Substitutions in an antibody Fv directed at a fungal TUDOR domain protein

The target is the Hypervirulence associated protein TUDOR domain-containing protein from Dikarya, and the sequence used may be a single domain of it. Its site combines strands and loops and carries several acidic side chains. All structures and binding outcomes described here come from computation, and none from measurement.

Target sequence: MCDNKVTDKHENVINPGDYVGTKIRGGMHEGHVEEIIMDQKRAEEVAVKNPPKVRFKNKNGKMVAHNPSTLEINDTQ

Starting Fv: VH: QVQLQESGPGLVKPSQTLSLTCSFSGFSLTTPRTNVGWIRQPSGKGLEWLAHIYSNDKIYYNPSLKSRLTISKDTSKNQVSLKITSVTAADTAVYFCARGQGSLLTSESWGQGTLVTVSS VL: DIQMTQSTSSLSASVGDRVTITCRASQSIDSGLNWYQQKPGKAVKLLIYWRNYLQSGVPSRFSGSGSGTDYTLTISSLQQEDFATYFCQQLRDLPPTFGQGTKLEIK

Structure prediction before any mutation:
Amino acid sequence: MCDNKVTDKHENVINPGDYVGTKIRGGMHEGHVEEIIMDQKRAEEVAVKNPPKVRFKNKNGKMVAHNPSTLEINDTQ
Amino acid sequence: QVQLQESGPGLVKPSQTLSLTCSFSGFSLTTPRTNVGWIRQPSGKGLEWLAHIYSNDKIYYNPSLKSRLTISKDTSKNQVSLKITSVTAADTAVYFCARGQGSLLTSESWGQGTLVTVSS
Amino acid sequence: DIQMTQSTSSLSASVGDRVTITCRASQSIDSGLNWYQQKPGKAVKLLIYWRNYLQSGVPSRFSGSGSGTDYTLTISSLQQEDFATYFCQQLRDLPPTFGQGTKLEIK
């Protein structure tokens, strides 16, 4: 329940499957949360640094990962 | 703690309007990112999603049924209502309401269902 | 609409068996899939959401897996209370369609 809880920039709890987004240089990364990465072992398996990270497939099909606090949940998707 | 209960007419004649009410407790439809929706199941058949309404008043309908469906909420009474116009025998089903949270149309908590039969 | 197909409508098994139930989507759904349990006279119960996340209060013998169009629900050691009908649901597109169900029966 609380052990794998992370929040977006507005302190809303992020769950797998939520639609999230963040601005990047030249555009936006957005998509459905695939995985919330909480530990170092899993982070190494998927080549991300400094958990916790929120991993999702962007609209271009590429897997990306971001700090939870940089994301904004969008309920309209 | 979360509980939902459907109520409906039991029997409806063809061409009439079917009205259903979902009464719930243990949550409020004023809580951000909360939704209540309706799913039906004809006897011995699969589940069919109908509609849902969010705490922010956003509404989604099954496109194949949209012209006959109206969903509404009364947040002060903890109720959500569904109307289906011009019913036929194909609308005979058990009707469930369910609560979801977040971006997904996941139905986390369900009522026990209420049978509605459309018959002459 | 995305069609969800559960190729097995009925499955017989014994307590203690490992059981798998499959679900196939008519197009890729990118992990956007739930599993539900239905017993006669009871509220439908969410078991697994977003392919492999276990809903709170659901026993750990239930698990989900899959990718693309092909998904499975696994019960690692069947218990008496697990005899029920199981449905998948896709979450990718509106309407969020369900499979027709797989009834798990006592052998």

Residues are numbered sequentially along each chain, without an antibody numbering scheme. In the starting model, heavy-chain R33 forms salt bridges with target D18 and D75, while CDR-H3 meets target G17, D18, Y19 and D75. Light-chain Y49, W50 and Y53 gather around target P16, and light-chain R51 and D30 pair with target E34 and K57, respectively. Each candidate is made from the best design so far, called the reference, and is compared with it.

1. The substitution of G to L at heavy-chain position 102, in CDR-H3, leaves predicted affinity about the same. The glycine only grazes target D18 and D75. The leucine makes a backbone hydrogen bond to target N15, but heavy-chain L104 comes away from target G17. The gain and loss may offset each other, and the starting design remains the reference.

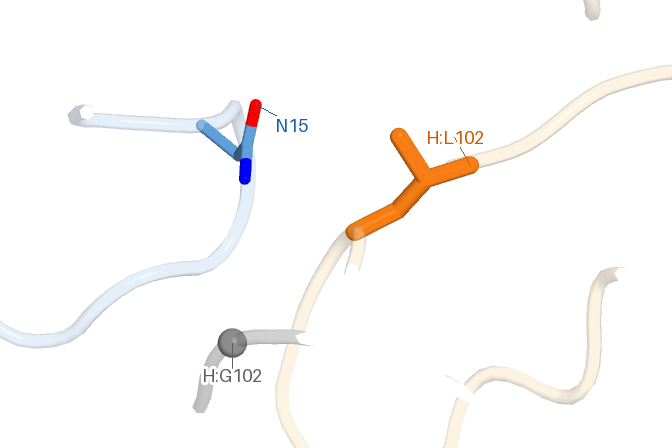
Heavy-chain G to L at position 102 near target N15, with the old binder laid onto the new pose, the old residue gray, the new one orange and the target blue. The close-ups each come from a single predicted structure, whose polar contacts are dashed; the text counts only contacts that most of the models share.

2. With R to P at light-chain position 51, in CDR-L2, computed binding goes down sharply. The arginine forms a salt bridge with target E34, whereas the proline candidate cannot be placed reliably on the target. Proline removes the charge and restricts the backbone, and either could contribute. The arginine stays.

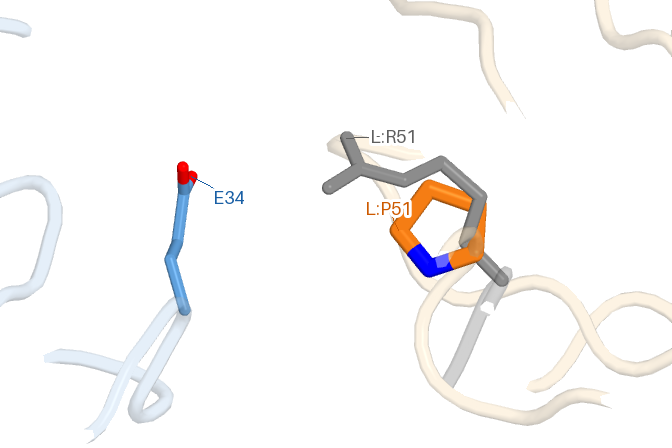
Light-chain R to P at position 51, with target E34.

3. Changing R to N at heavy-chain position 33, in CDR-H1, is expected to hurt. Besides its salt bridges, the arginine lies against target I73 and D75. The candidate has no dependable modelled arrangement, so it is only an inference that the short, polar asparagine cannot cover this surface. The reference is unchanged.

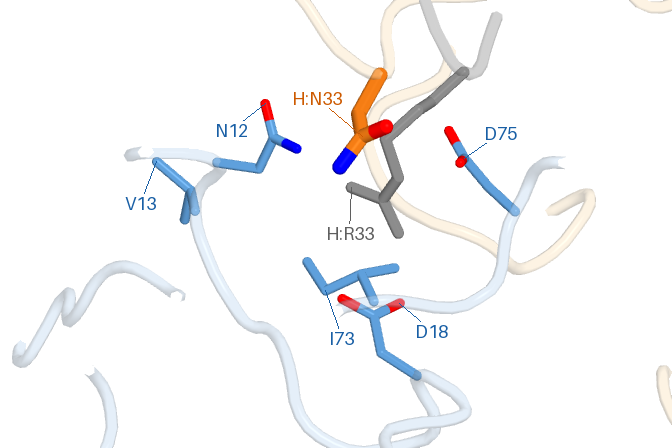
Heavy-chain R to N at position 33, with target D18, I73 and D75.

4. A candidate with I in place of Y at light-chain position 53, in CDR-L2, scores below the reference. The tyrosine rests on target P16, and aromatic faces generally pair well with proline rings. Branched isoleucine may fit less well, although the candidate's placement is too uncertain to show this. Tyrosine is retained.

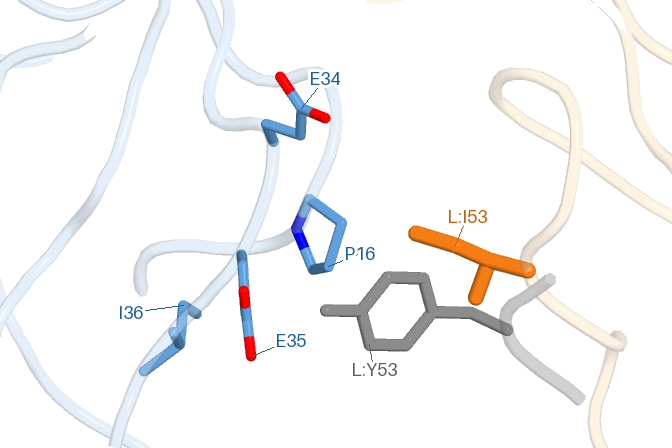
Light-chain Y to I at position 53, with target P16, E34, E35 and I36.

5. Together, Y to H at heavy-chain position 54 (CDR-H2) and D to Y at light-chain position 30 (CDR-L1) make little difference to computed binding. The histidine touches and hydrogen-bonds to target D75, where the tyrosine has no consistent contact, and heavy-chain Y60 and S103 gain hydrogen bonds there too. Light-chain Y30 replaces a salt bridge to target K57 with packing, and light-chain R51 loses its bridge to target E34. These changes may cancel, but their effects cannot be separated. Neither substitution is kept.

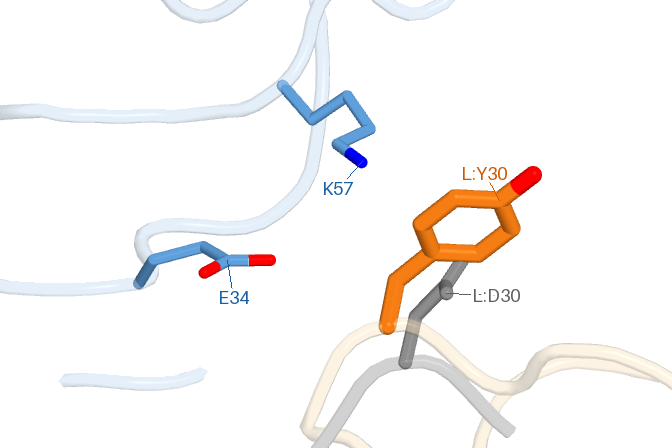
Light-chain D to Y at position 30, with target E34 and K57.

6. On changing N to R at light-chain position 52, in CDR-L2, predicted affinity rises. The asparagine has no lasting contact with the target, but the longer, positively charged arginine forms a salt bridge with target E34, alongside light-chain R51. Heavy-chain S103 also settles against target D75. Better charge complementarity is the likely explanation, and this candidate becomes the reference.

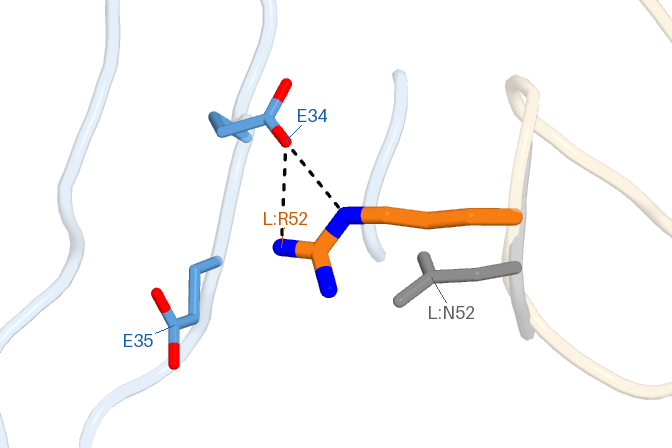
Light-chain N to R at position 52, with target E34 and E35.

7. The substitution of R to M at heavy-chain position 33 is expected to help. Methionine gives up the salt bridges to target D18 and D75 and lies against target I73 and D75. Heavy-chain S103 meanwhile gains a backbone hydrogen bond to target D18 and packing against D18 and Y19. Since asparagine fares poorly here, removing the charge seems insufficient, and a long nonpolar side chain is probably what suits the position. Methionine is carried forward.

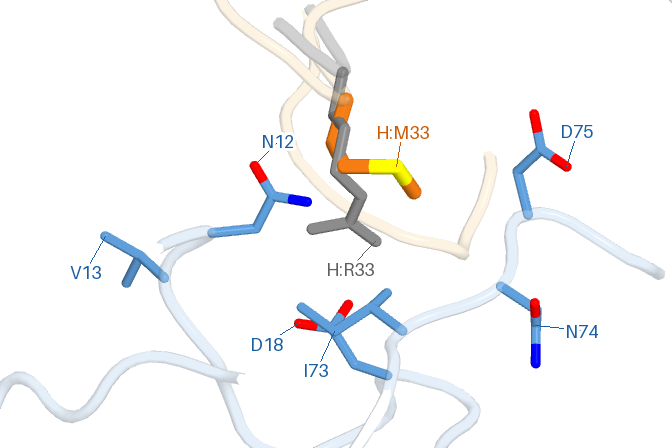
Heavy-chain R to M at position 33, with target D18, I73, N74 and D75.

8. The candidate bearing R to N at light-chain position 92, in CDR-L3, scores about level with the reference. The arginine merely brushes target H32, and the asparagine finds no regular partner, so little appears to be at stake in this exchange. It is not adopted.

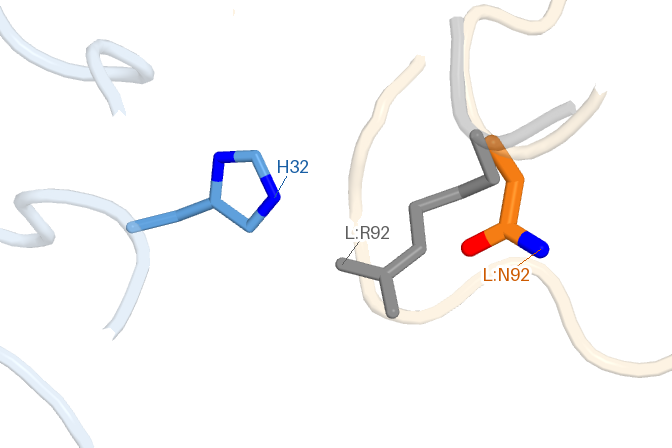
Light-chain R to N at position 92, with target H32.

9. With Y to N at light-chain position 53, predicted affinity falls steeply. Asparagine still touches target P16 but lacks the tyrosine's hydrogen bond to the backbone of target E34. Light-chain R52 now sits near the like charge of target R42, heavy-chain M33 leaves target I73, and heavy-chain S103 loses its packing against target D18 and Y19. Taken with the isoleucine result, this suggests that the tyrosine helps orient the whole Fv, and it stays.

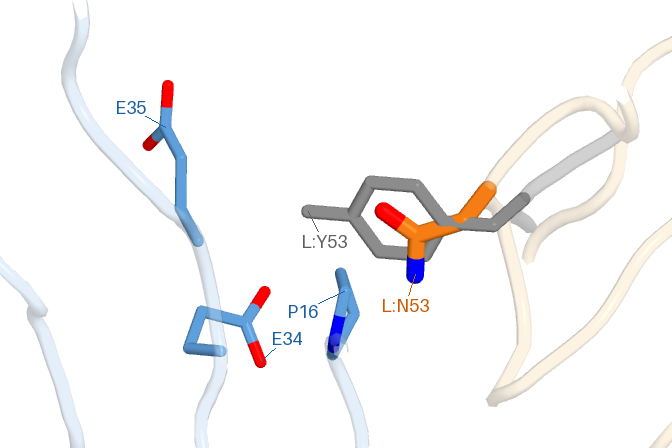
Light-chain Y to N at position 53, with target P16, E34 and E35.

10. When L changes to S at heavy-chain position 105, in CDR-H3, computed binding goes up. Leucine simply leans on Q77, the last residue of the target sequence, whereas serine hydrogen-bonds to it through both backbone and side chain. Heavy-chain H52 and Y54 also gain hydrogen bonds to the Q77 backbone. A small polar residue plausibly makes room for the target's terminus while satisfying its polar groups. This candidate is the new reference.

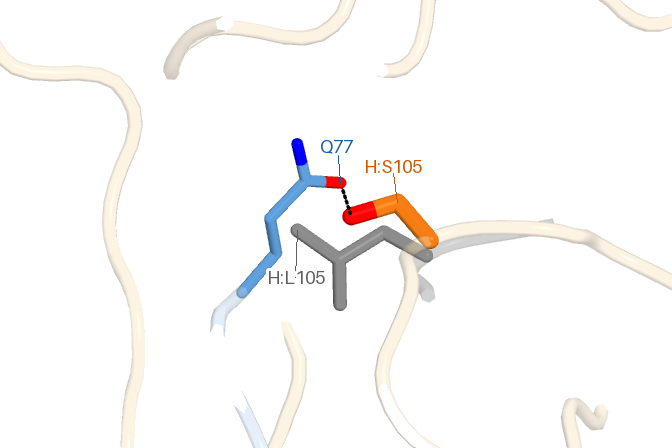
Heavy-chain L to S at position 105, with target Q77.

11. The substitution of P to L at light-chain position 96, in CDR-L3, scores far below the reference. Proline has only marginal contact with target Q77 and leucine has no stable contact, so direct interactions do not explain the result. Heavy-chain K58 gains packing against target D75, but heavy-chain Y54 loses its hydrogen bond to target Q77 and heavy-chain Y60 its packing against target D75 and T76. The proline, which is kept, may support the shape of the neighbouring loops.

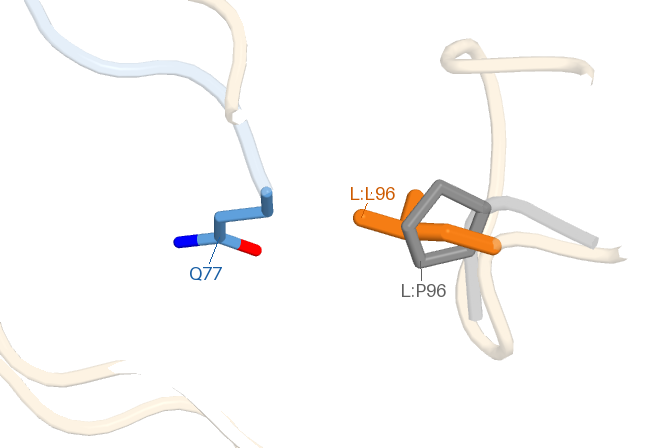
Light-chain P to L at position 96, with target Q77.

12. Changing R to N at light-chain position 51 is expected to hurt considerably. The salt bridge to target E34 disappears, as does that of light-chain R52, and heavy-chain Y60 and L104 lose packing against target D75 and Q77, respectively. Both proline and asparagine fare badly here, which suggests that arginine's reach and charge matter. The reference stands.

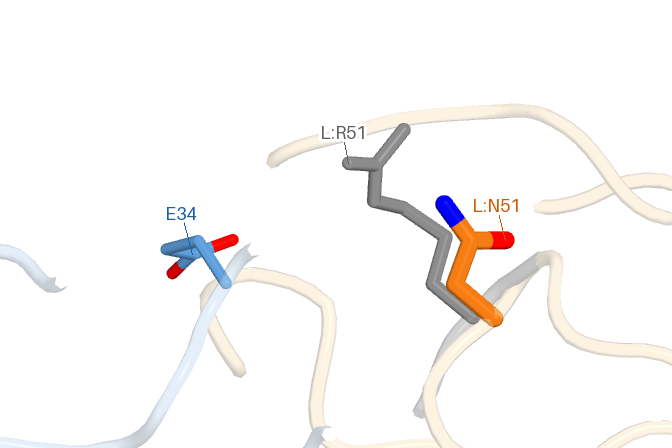
Light-chain R to N at position 51, with target E34.

13. For D to Q at light-chain position 93, in CDR-L3, computed binding goes down by a wide margin. The aspartate scarcely reaches target Q77, and the glutamine holds no persistent contact. Although light-chain L94 gains packing against Q77, heavy-chain H52 and Y54 lose their hydrogen bonds to its backbone. The effect is probably indirect, perhaps through loop conformation, and the aspartate remains.

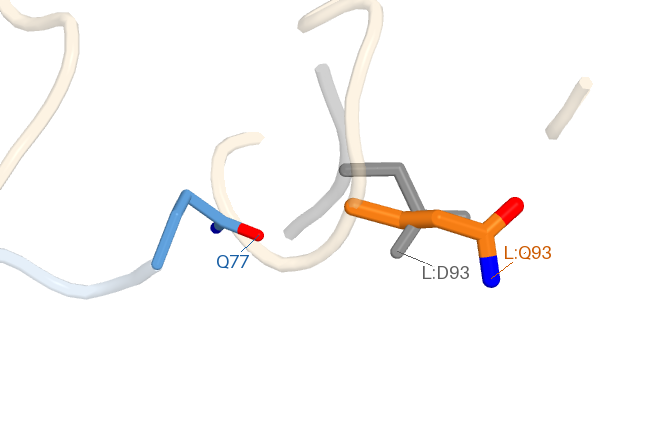
Light-chain D to Q at position 93, with target Q77.

14. A candidate combining Y to R at heavy-chain position 54 with R to K at light-chain position 92 scores above the reference. Heavy-chain R54 preserves the tyrosine's packing against target D75 and its hydrogen bond to the target Q77 backbone, while light-chain K92, like its predecessor, only skims Q77. Heavy-chain N56 gains a hydrogen bond to D75, and heavy-chain S105 and light-chain L94 close against Q77, although heavy-chain Y60 loses packing against D75. Positive charge may suit this acidic region, but neither substitution can be credited alone. Both are carried forward.

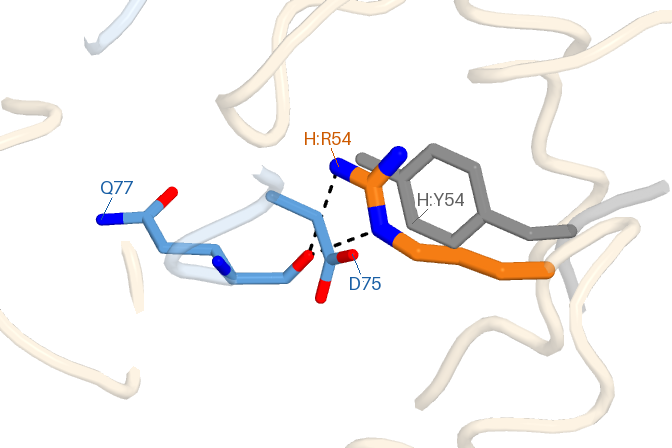
Heavy-chain Y to R at position 54, with target D75 and Q77.

15. With M to R at heavy-chain position 33, which restores the starting residue, predicted affinity falls markedly. The salt bridges to target D18 and D75 return, and heavy-chain R54 exchanges its packing against D75 for a salt bridge. Heavy-chain H52, however, loses its hold on target Q77, and position 33 no longer touches target N74. The added ion pairs may not repay the cost of shedding water and disturbing nearby contacts. Methionine is retained.

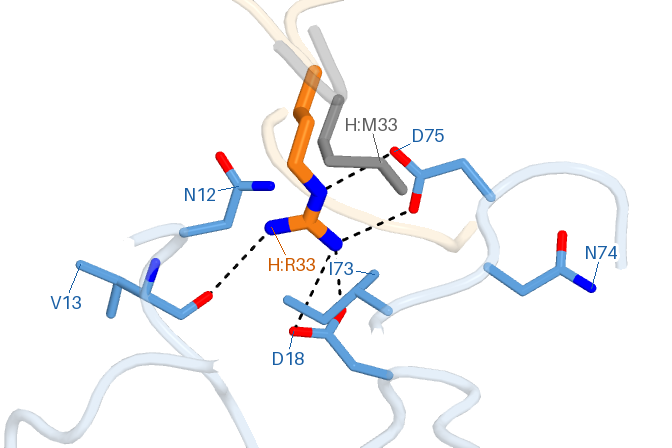
Heavy-chain M to R at position 33, with target D18, I73, N74 and D75.

16. The paired CDR-H3 substitutions S to Y at heavy-chain position 103 and L to H at position 104 score far below the reference. The serine is hydrogen-bonded to target D18, Y19, N74, T76 and Q77, largely through backbone atoms, whereas tyrosine only rests against target I73, N74 and D75. Histidine trades the leucine's packing against target G17, H32 and Q77 for a hydrogen bond to D18, and heavy-chain M33 and H52 also lose contacts. Crowding by tyrosine is a plausible cause, though the substitutions are not tested separately. Neither is kept.

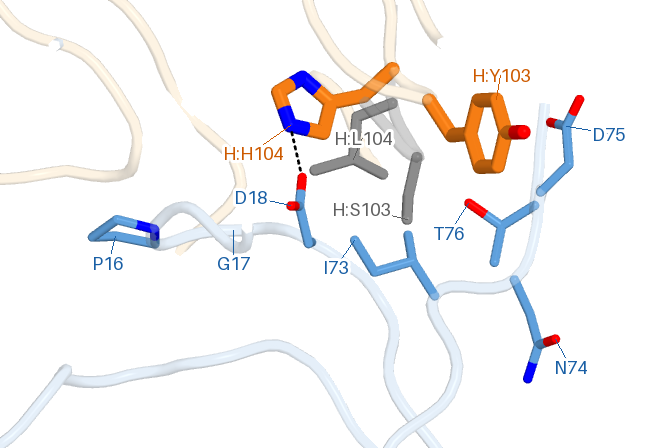
Heavy-chain S to Y at position 103 and L to H at position 104, with target G17, D18, I73, N74 and D75.

The best design overall is candidate 14, which scores far above the start and has a confidently predicted interface. It carries heavy-chain M33, R54 and S105 together with light-chain R52 and K92.

Final Fv: VH: QVQLQESGPGLVKPSQTLSLTCSFSGFSLTTPMTNVGWIRQPSGKGLEWLAHIRSNDKIYYNPSLKSRLTISKDTSKNQVSLKITSVTAADTAVYFCARGQGSLSTSESWGQGTLVTVSS VL: DIQMTQSTSSLSASVGDRVTITCRASQSIDSGLNWYQQKPGKAVKLLIYWRRYLQSGVPSRFSGSGSGTDYTLTISSLQQEDFATYFCQQLKDLPPTFGQGTKLEIK

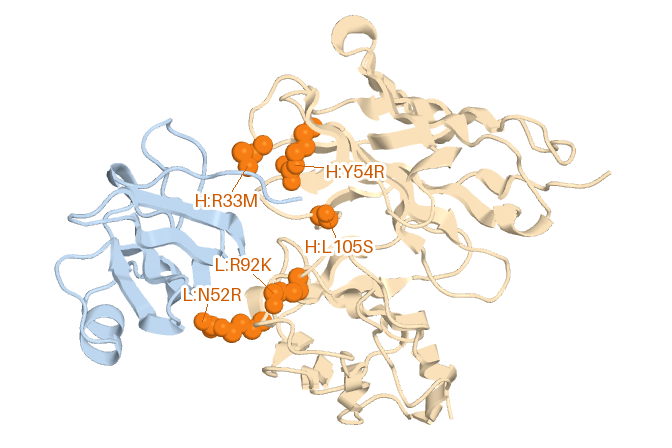
The final complex, with the target pale blue, the binder pale orange and side chains that differ from the start as orange spheres.

Around target P16 and E34, the predictions favor aromatic and basic light-chain residues. Y49, W50 and Y53 cover the proline, while the long, positively charged R51 and R52 pair with the glutamate. Against target I73 to Q77, they favor a flexible nonpolar methionine at heavy-chain position 33 and a small hydrogen-bonding serine at 105, supported by the polar heavy-chain residues H52, R54, N56, K58 and Y60. Between these regions, the small heavy-chain S103 and nonpolar L104 are best preserved as a pair.

The predictions argue against removing the arginine at light-chain position 51 or the tyrosine at 53, and against arginine or asparagine at heavy-chain position 33, despite the acidic residues nearby. They also discourage replacing light-chain D93 and P96, which hardly touch the target yet appear to maintain the heavy chain's contacts with its terminus.